Designing a minibinder for Weissella acylphosphatase

The target is acylphosphatase from Weissella: MTIQAIQVQVTGRVQGVGFRYFVKLEAKRLGLVGSATNQADGSVLALAQGEETVLADFIDFLTHRQPAPYGRVDAVQQKIVAVNPQLTRFETH

The starting binder is: MKTTEELVRDYIRALQTGDNNAILDAADEILDAIYNAPSLAEMRRILDEAVELMERYEEQDRDLTPRQRRRLRADRKALKAAGEQLIRMRQ

Predicted complex (target, then binder):
């Protein structure tokens, strides 16, 4: 089991449309911990931590599934960040 | 814990300020209440109540401008669709 952490900047119509909760539902289904946080510029910043192959599935979800009916993901930008072993849940902020 | 009526009133107040971040935050608080409901029945009840209250403000509140009413109508449709999807995903 290889645990990694990624930070993901999601841009588009992603606030006020339920996007963070759809992200939280998928992250929990995949067994990921982390957060999805609204940013002042209208984007959502996601932190996801878990098994490497599961993180790839999470990125595919963010990139392709468009889960918010009146929302739209325009771009997804990710980077590897340090693992935080204290994380136990996936939160929305 | 805010009631659905309080959450919708907070949304209407935010709408009247014209502060887009406040409006988005207030809309997300309604969705938060739906997401955190203890059962599918409560999710449905909160969603239906929020939509009904927003419709009443669209039709009856004399203090909304035409632009604010248009935004309210759009946000109600978005909220309904998002809430329906949250209910589907919880099943």
């Amino acid at each position: 089991m290889t645990i990694q952490a990624i930070q993901v900047q999601v841009t588009g119509r992603v606030q006020g449309v339920g996007f963070r909760y759809f992200v939280k539902l998928e992250a929990k289904r995949l067994g990921l911990v982390g957060s999805a946080t609204n940013q002042a510029d209208g984007s959502v910043l996601a932190l996801a931590q878990g098994e490497e192959t599961v993180l790839a599935d999470f990125i595919d979800f963010l990139t392709h599934r468009q889960p918010a009916p009146y929302g739209r993901v325009d771009a997804v930008q990710q980077k590897i960040v340090a693992v935080n072993p204290q994380l136990t849940r996936f939160e929305t902020h | 814990m805010k009631t659905t009526e309080e959450l919708v009133r907070d949304y209407i107040r935010a709408l009247q300020t014209g502060d887009n971040n406040a409006i988005l935050d207030a809309a997300d608080e309604i969705l938060d209440a739906i997401y955190n409901a203890p059962s599918l029945a409560e999710m449905r009840r909160i969603l239906d109540e929020a939509v009904e209250l927003m419709e009443r403000y669209e039709e009856q509140d004399r203090d909304l401008t035409p632009r604010q009413r248009r935004r309210l109508r759009a946000d109600r449709k978005a909220l309904k669709a998002a809430g329906e999807q949250l209910i589907r995903m919880r099943q």

All structures and binding outcomes here come from prediction, and none from measurement.

1. The starting binder is the first reference. What happens on changing L to M at its position 86, which rests against target F22? Prediction: The change is tolerated, with no clear gain, so the reference stays. M86 touches target Y21 and F22, and its flexible hydrophobic chain probably fills much the same space as leucine.

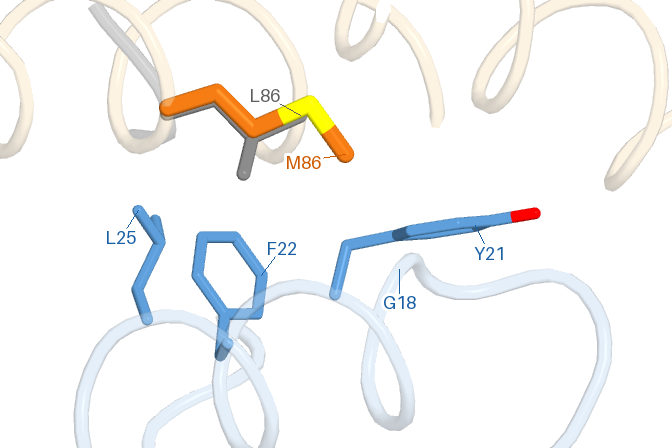
L to M at position 86 with target Y21, F22 and L25, the old side chain in gray, the new in orange and the target in blue. These views use one predicted model apiece and draw its polar contacts as dashes; some don't hold up in repeat predictions, and the text doesn't count them.

2. Binder A82 only grazes target V17, F22 and P69. How does A to S at position 82 fare? Prediction: Predicted affinity increases, and this candidate becomes the reference. S82 meets target F22 and hydrogen-bonds to the V17 backbone, suggesting that a small hydroxyl fits this tight spot.

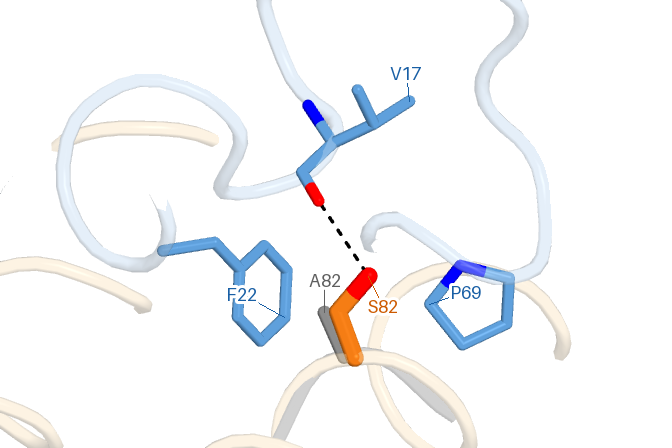
A to S at position 82, with target V17, F22 and P69.

3. Does D to Y at position 25 matter, where the aspartate has no consistent target contact? Prediction: Expected binding is about the same, and the reference stands. Tyrosine finds no lasting partner either.

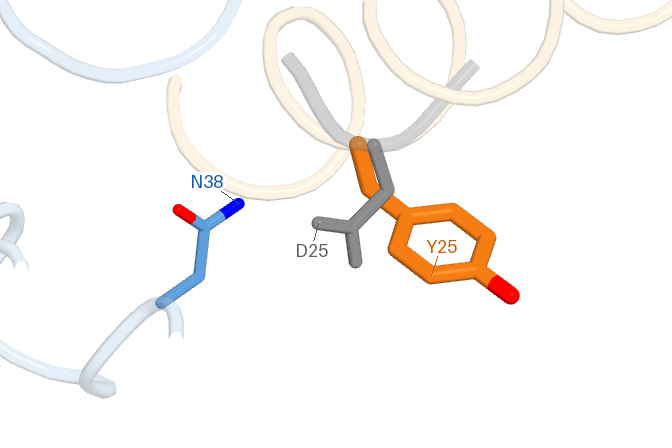
D to Y at position 25, with target N38.

4. Binder S82 bonds to the target V17 backbone and touches F22, while binder L86 lies against target Y21 and F22. What follows from S to R at position 82 with L to A at position 86? Prediction: The pair is predicted to be very damaging and is dropped. No reliable complex emerges. Arginine may crowd the site, or alanine may leave a hydrophobic gap.

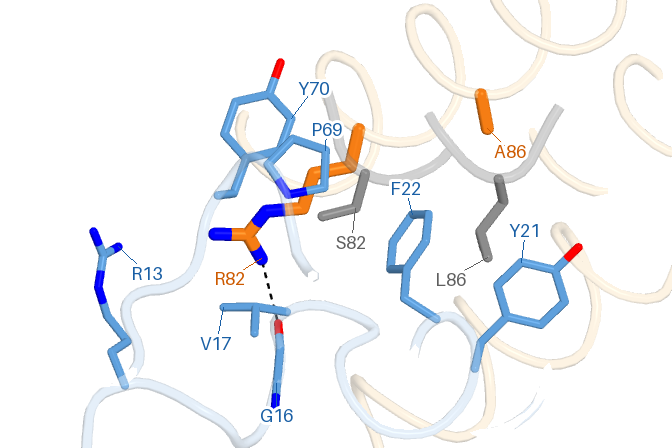
S to R at position 82 and L to A at position 86, with target V17, Y21, F22 and P69.

5. Binder L24 touches target Q15 and G16. What about L to D at position 24, together with S to A at position 82, which removes the hydroxyl bonded to target V17? Prediction: This is a better predicted binder and the new reference. D24 hydrogen-bonds to target N38. Binder N20 and N21 now bond to target Q15 and N38 respectively, and binder D25 forms a salt bridge with target R20, though binder D28 loses its bonds to target G16 and N38. Only D24 now differs from the start, so this polar patch appears to prefer aspartate to leucine.

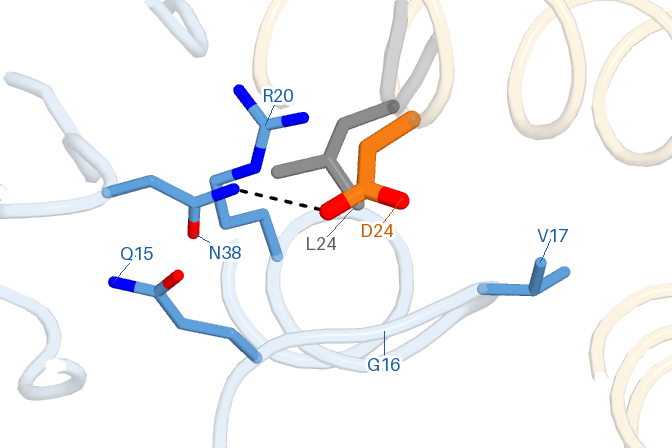
L to D at position 24, with target Q15, G16, R20 and N38, the old binder overlaid on the new pose.

6. Binder Y35 leans on target Y21 and L25, while binder L72 has no regular target contact. How do Y to R at position 35 and L to I at position 72 fare? Prediction: The calculation favors the pair, which becomes the reference. R35 keeps the same partners, probably through its long hydrocarbon stem, and I72 stays off the interface. The contacts do not explain the gain, and neither change can be credited alone.

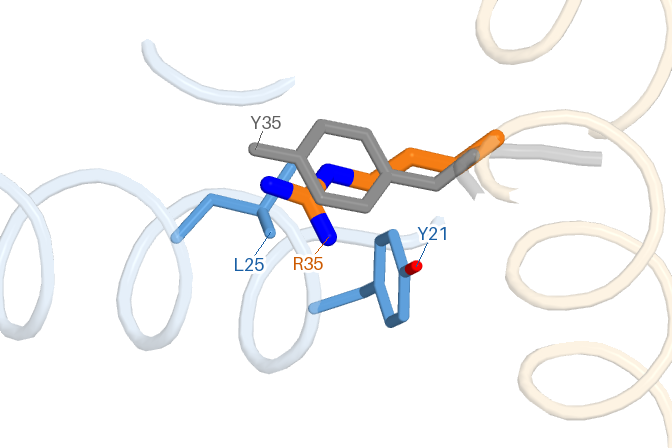
Y to R at position 35, with target Y21 and L25.

7. Binder D32 hydrogen-bonds to target Y21, and binder M89 touches target F22. What comes of D to H at position 32 with M to F at position 89? Prediction: Predicted affinity decreases sharply, and the reference is kept. H32 preserves the bond, but F89 scarcely reaches target F22, and binder D28 loses its salt bridge to target R20. Either new ring could be unsettling the fit.

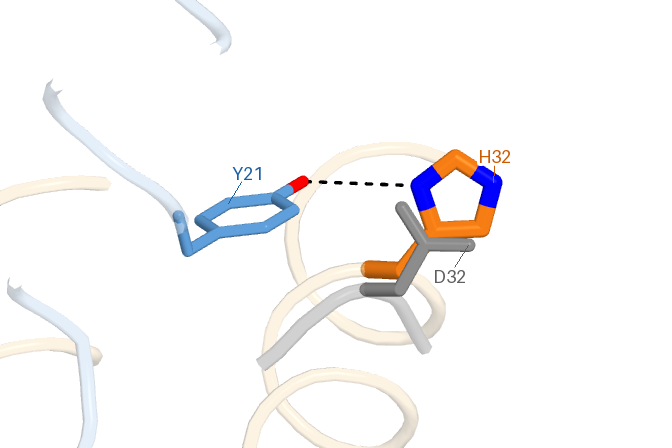
D to H at position 32, with target Y21.

8. Binder R35 lies across target Y21 and L25. What does R to L at position 35 do? Prediction: The candidate is expected to be a much weaker binder and is set aside. L35 only brushes those residues, so reach may matter more than hydrophobicity. Binder N20 and D24 also lose their bonds to target Q15 and G16.

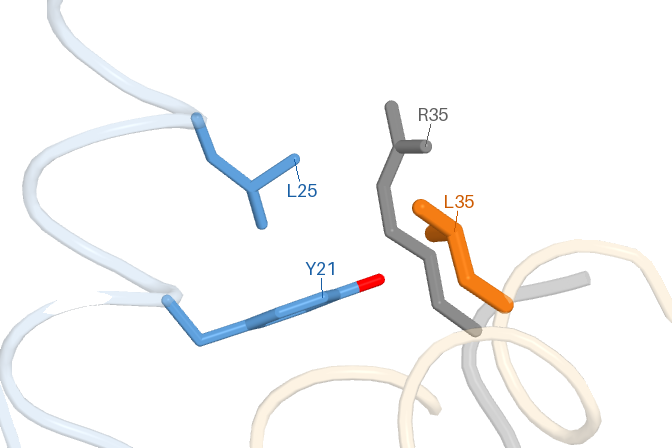
R to L at position 35, with target Y21 and L25.

9. Binder N20 hydrogen-bonds to target Q15, and binder M54 makes no stable target contact. What is the effect of N to D at position 20 plus M to F at position 54? Prediction: The calculation strongly disfavors the pair, so it is discarded. Neither new residue engages the target. Aspartate lacks the amide hydrogens that may have bonded to Q15, but F54 could also disturb the binder's fold.

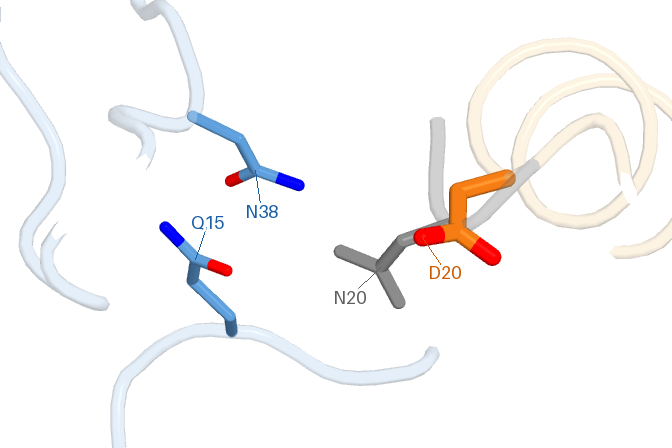
N to D at position 20, with target Q15 and N38.

10. Binder D25 now pairs with target R20, and binder R35 contacts target Y21 and L25. How about D to Y at position 25 with R to I at position 35? Prediction: This is a far poorer predicted binder, and the reference holds. I35 touches target Y21 but misses L25. Y25 forfeits a salt bridge that was absent when candidate 3 tried the same change. Either loss could contribute.

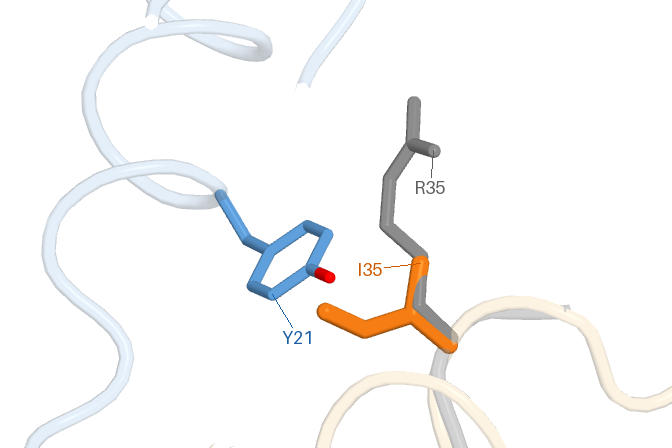
R to I at position 35, with target Y21, the old binder overlaid on the new pose.

11. Binder D24 hydrogen-bonds to target N38 and the G16 backbone. What results from D to S at position 24? Prediction: Predicted affinity decreases, so D24 stays. Serine just skims target R20 and N38, and binder N20 and N21 lose their bonds too. The carboxylate seems to anchor this polar network.

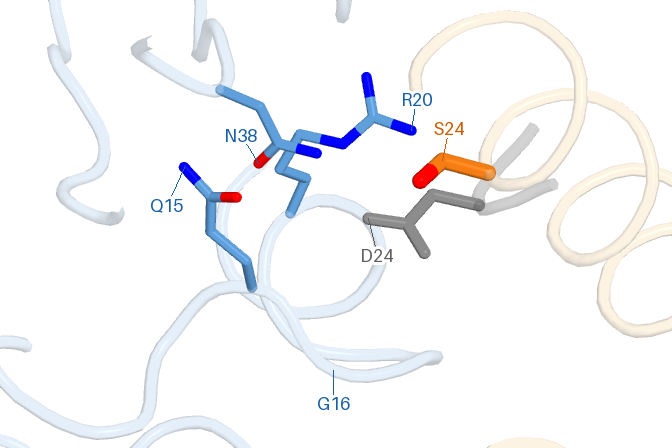
D to S at position 24, with target G16, R20 and N38.

12. What about R to V at position 35, the binder's contact with target Y21 and L25? Prediction: The change is predicted to be highly damaging, and R35 remains. Valine meets Y21 but not L25. Like leucine and isoleucine, it is probably too short to span them.

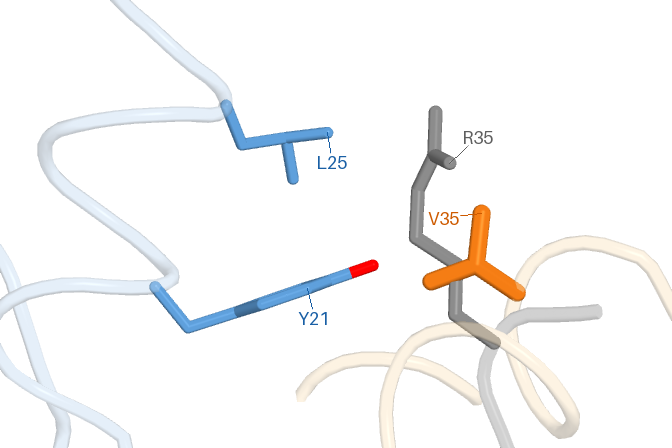
R to V at position 35, with target Y21 and L25.

13. Binder L31 sits against target Y21. How does L to Q at position 31 fare? Prediction: Expected binding is far weaker, and the change is not kept. The binder has no dependable placement, plausibly because a polar amide is poorly suited to burial beside the ring.

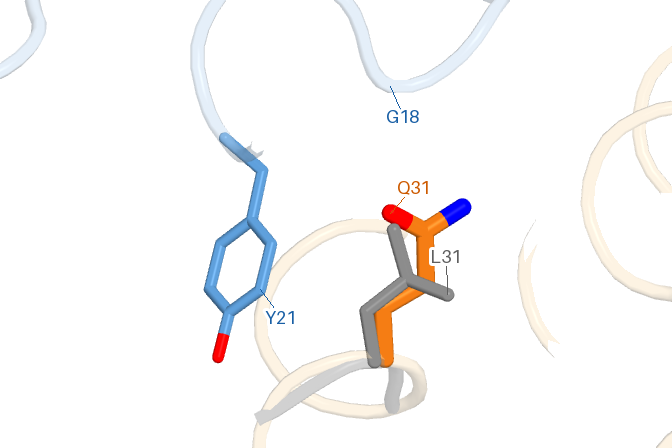
L to Q at position 31, with target G18 and Y21, the variant overlaid on the earlier pose.

14. Binder D25 forms a salt bridge with target R20, and binder Q85 touches target F22 and P69. What follows from D to K at position 25 with Q to R at position 85? Prediction: The calculation disfavors this candidate, leaving the reference in place. R85 adds hydrogen bonds to the target backbone at Q66 and P67. However, binder positions 25 and 28 lose their bridges to target R20, though binder D24 gains one. Lysine's positive charge near that arginine may outweigh the additions.

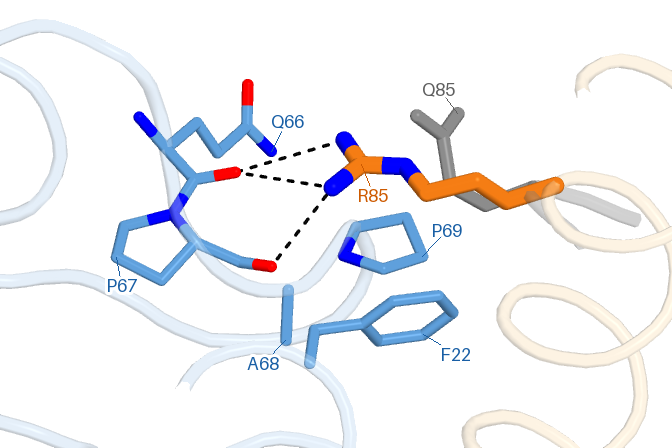
Q to R at position 85, with target F22, Q66, P67 and P69.

15. Binder D24 bonds to target G16 and N38, while binder D75 hardly meets G16. What happens with D to Y at both positions 24 and 75? Prediction: The result is a poorer predicted binder and is dropped. Both rings contact target V17, and Y24 bonds to the target Q15 backbone. Binder positions 21 and 24 let go of target N38, and the new packing apparently cannot compensate.

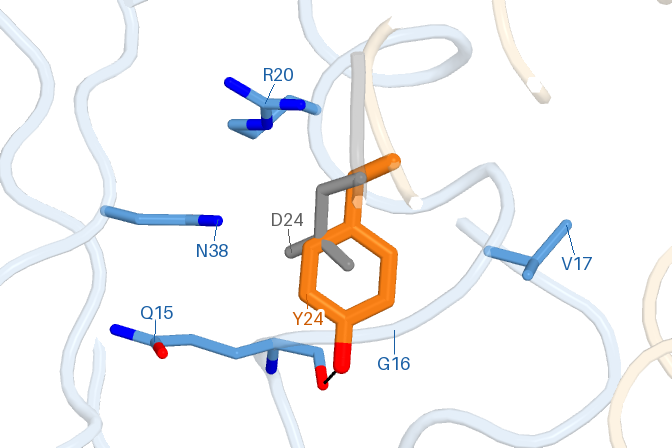
D to Y at position 24, with target Q15, G16, V17 and N38.

16. Binder D28 pairs with target R20 and touches Y21. What does D to E at position 28 bring? Prediction: Predicted affinity falls steeply, so D28 stays. E28 keeps those partners and adds a salt bridge to target K24 and a hydrogen bond to T92, while binder D24 loses its bond to target G16. The contacts explain little, though the extra length may shift the helix.

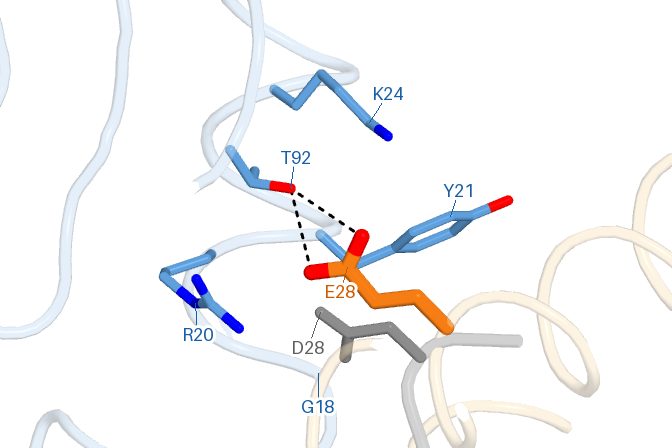
D to E at position 28, with target R20, Y21, K24 and T92.

17. Binder L86 nestles against target Y21 and F22. How is L to Y at position 86 received? Prediction: It is strongly disfavored by the calculation and not adopted. No credible binding arrangement appears. Since methionine was tolerated earlier, the rigid ring is probably too bulky.

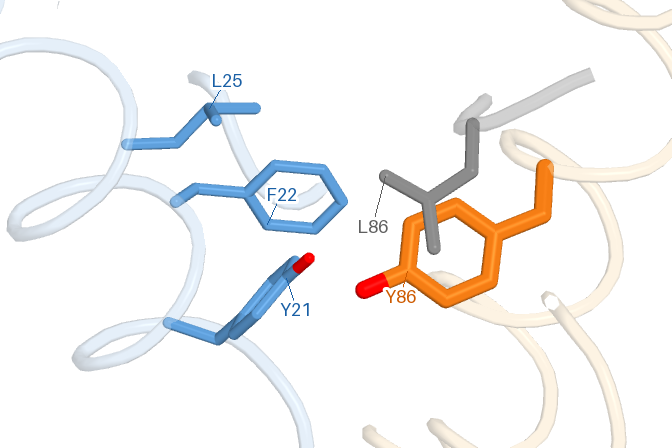
L to Y at position 86, with target Y21, F22 and L25.

18. Binder D32 hydrogen-bonds to target Y21, and binder A78 touches target V17 and Y70. What comes of D to T at position 32 with A to W at position 78? Prediction: A much weaker binder is expected, and the reference is unchanged. W78 spreads over the target loop from G16 to G18, bonding to its backbone, but binder T32 and R35 largely lose target Y21. The missing carboxylate or the added bulk could be responsible.

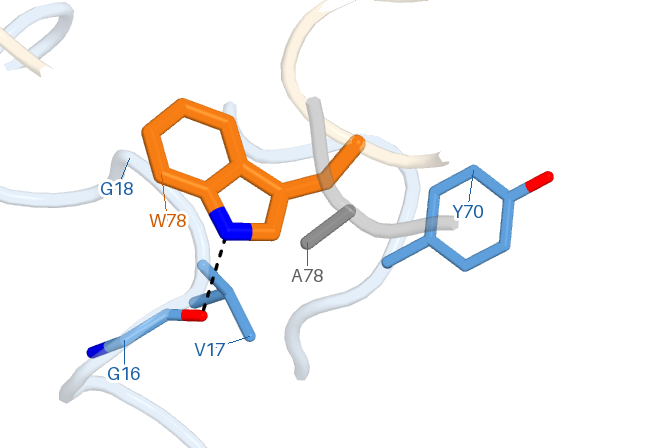
A to W at position 78, with target G16, V17, G18 and Y70.

19. Binder N21 hydrogen-bonds to target N38, and binder L86 contacts target Y21 and F22. What about N to D at position 21 with L to D at position 86? Prediction: The pair is predicted to be severely damaging and is dropped. The complex cannot be modelled with confidence. Burying a charge against aromatic rings is a likely cost, although D21 may contribute.

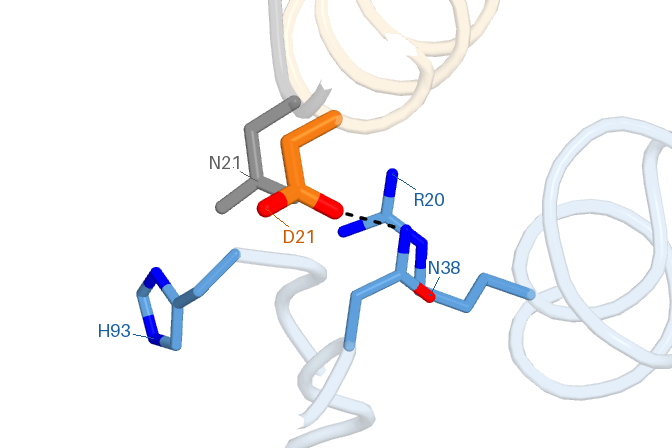
N to D at position 21, with target R20, N38 and H93.

Candidate 6 is the best overall, a far better predicted binder than the start, with a confidently modelled interface. It carries D24, R35 and I72: MKTTEELVRDYIRALQTGDNNAIDDAADEILDAIRNAPSLAEMRRILDEAVELMERYEEQDRDLTPRQRRRIRADRKALKAAGEQLIRMRQ

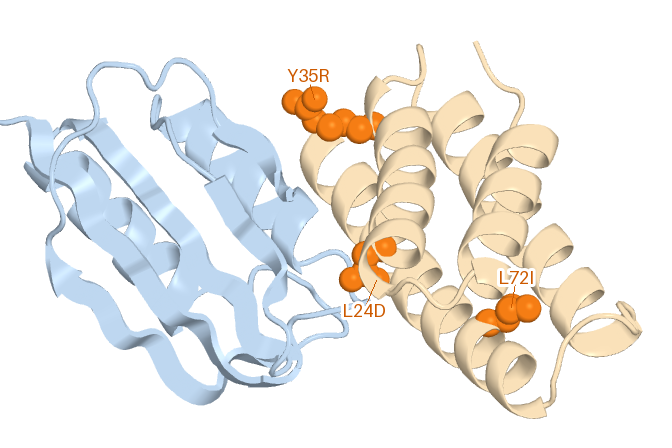
The final complex, with the target in pale blue, the binder in pale orange and side chains that differ from the start as orange spheres.

The predictions favor a polar network on the binder's second helix. N20, N21 and especially D24 hydrogen-bond to target Q15, G16 and N38, while D25 and D28 pair with target R20. Further along, hydrophobic L31 and hydrogen-bonding D32 meet target Y21, and a long side chain at position 35 reaches both Y21 and L25.

On the binder's fourth helix, the favored design keeps small residues at 78, 81 and 82 against target V17, F22, P69 and Y70, flanked by K77 and Q85. Leucine or methionine suits position 86, with M89 alongside at target F22.

The calculation disfavors serine at binder position 24, glutamate at 28, glutamine at 31, short branched residues at 35 and tyrosine at 86. Bulk at 78 or 82 and charge at 86 also look risky, though these were tried only alongside other changes. Added contacts do not by themselves raise predicted affinity, and several weaker candidates gain them while losing part of the polar network.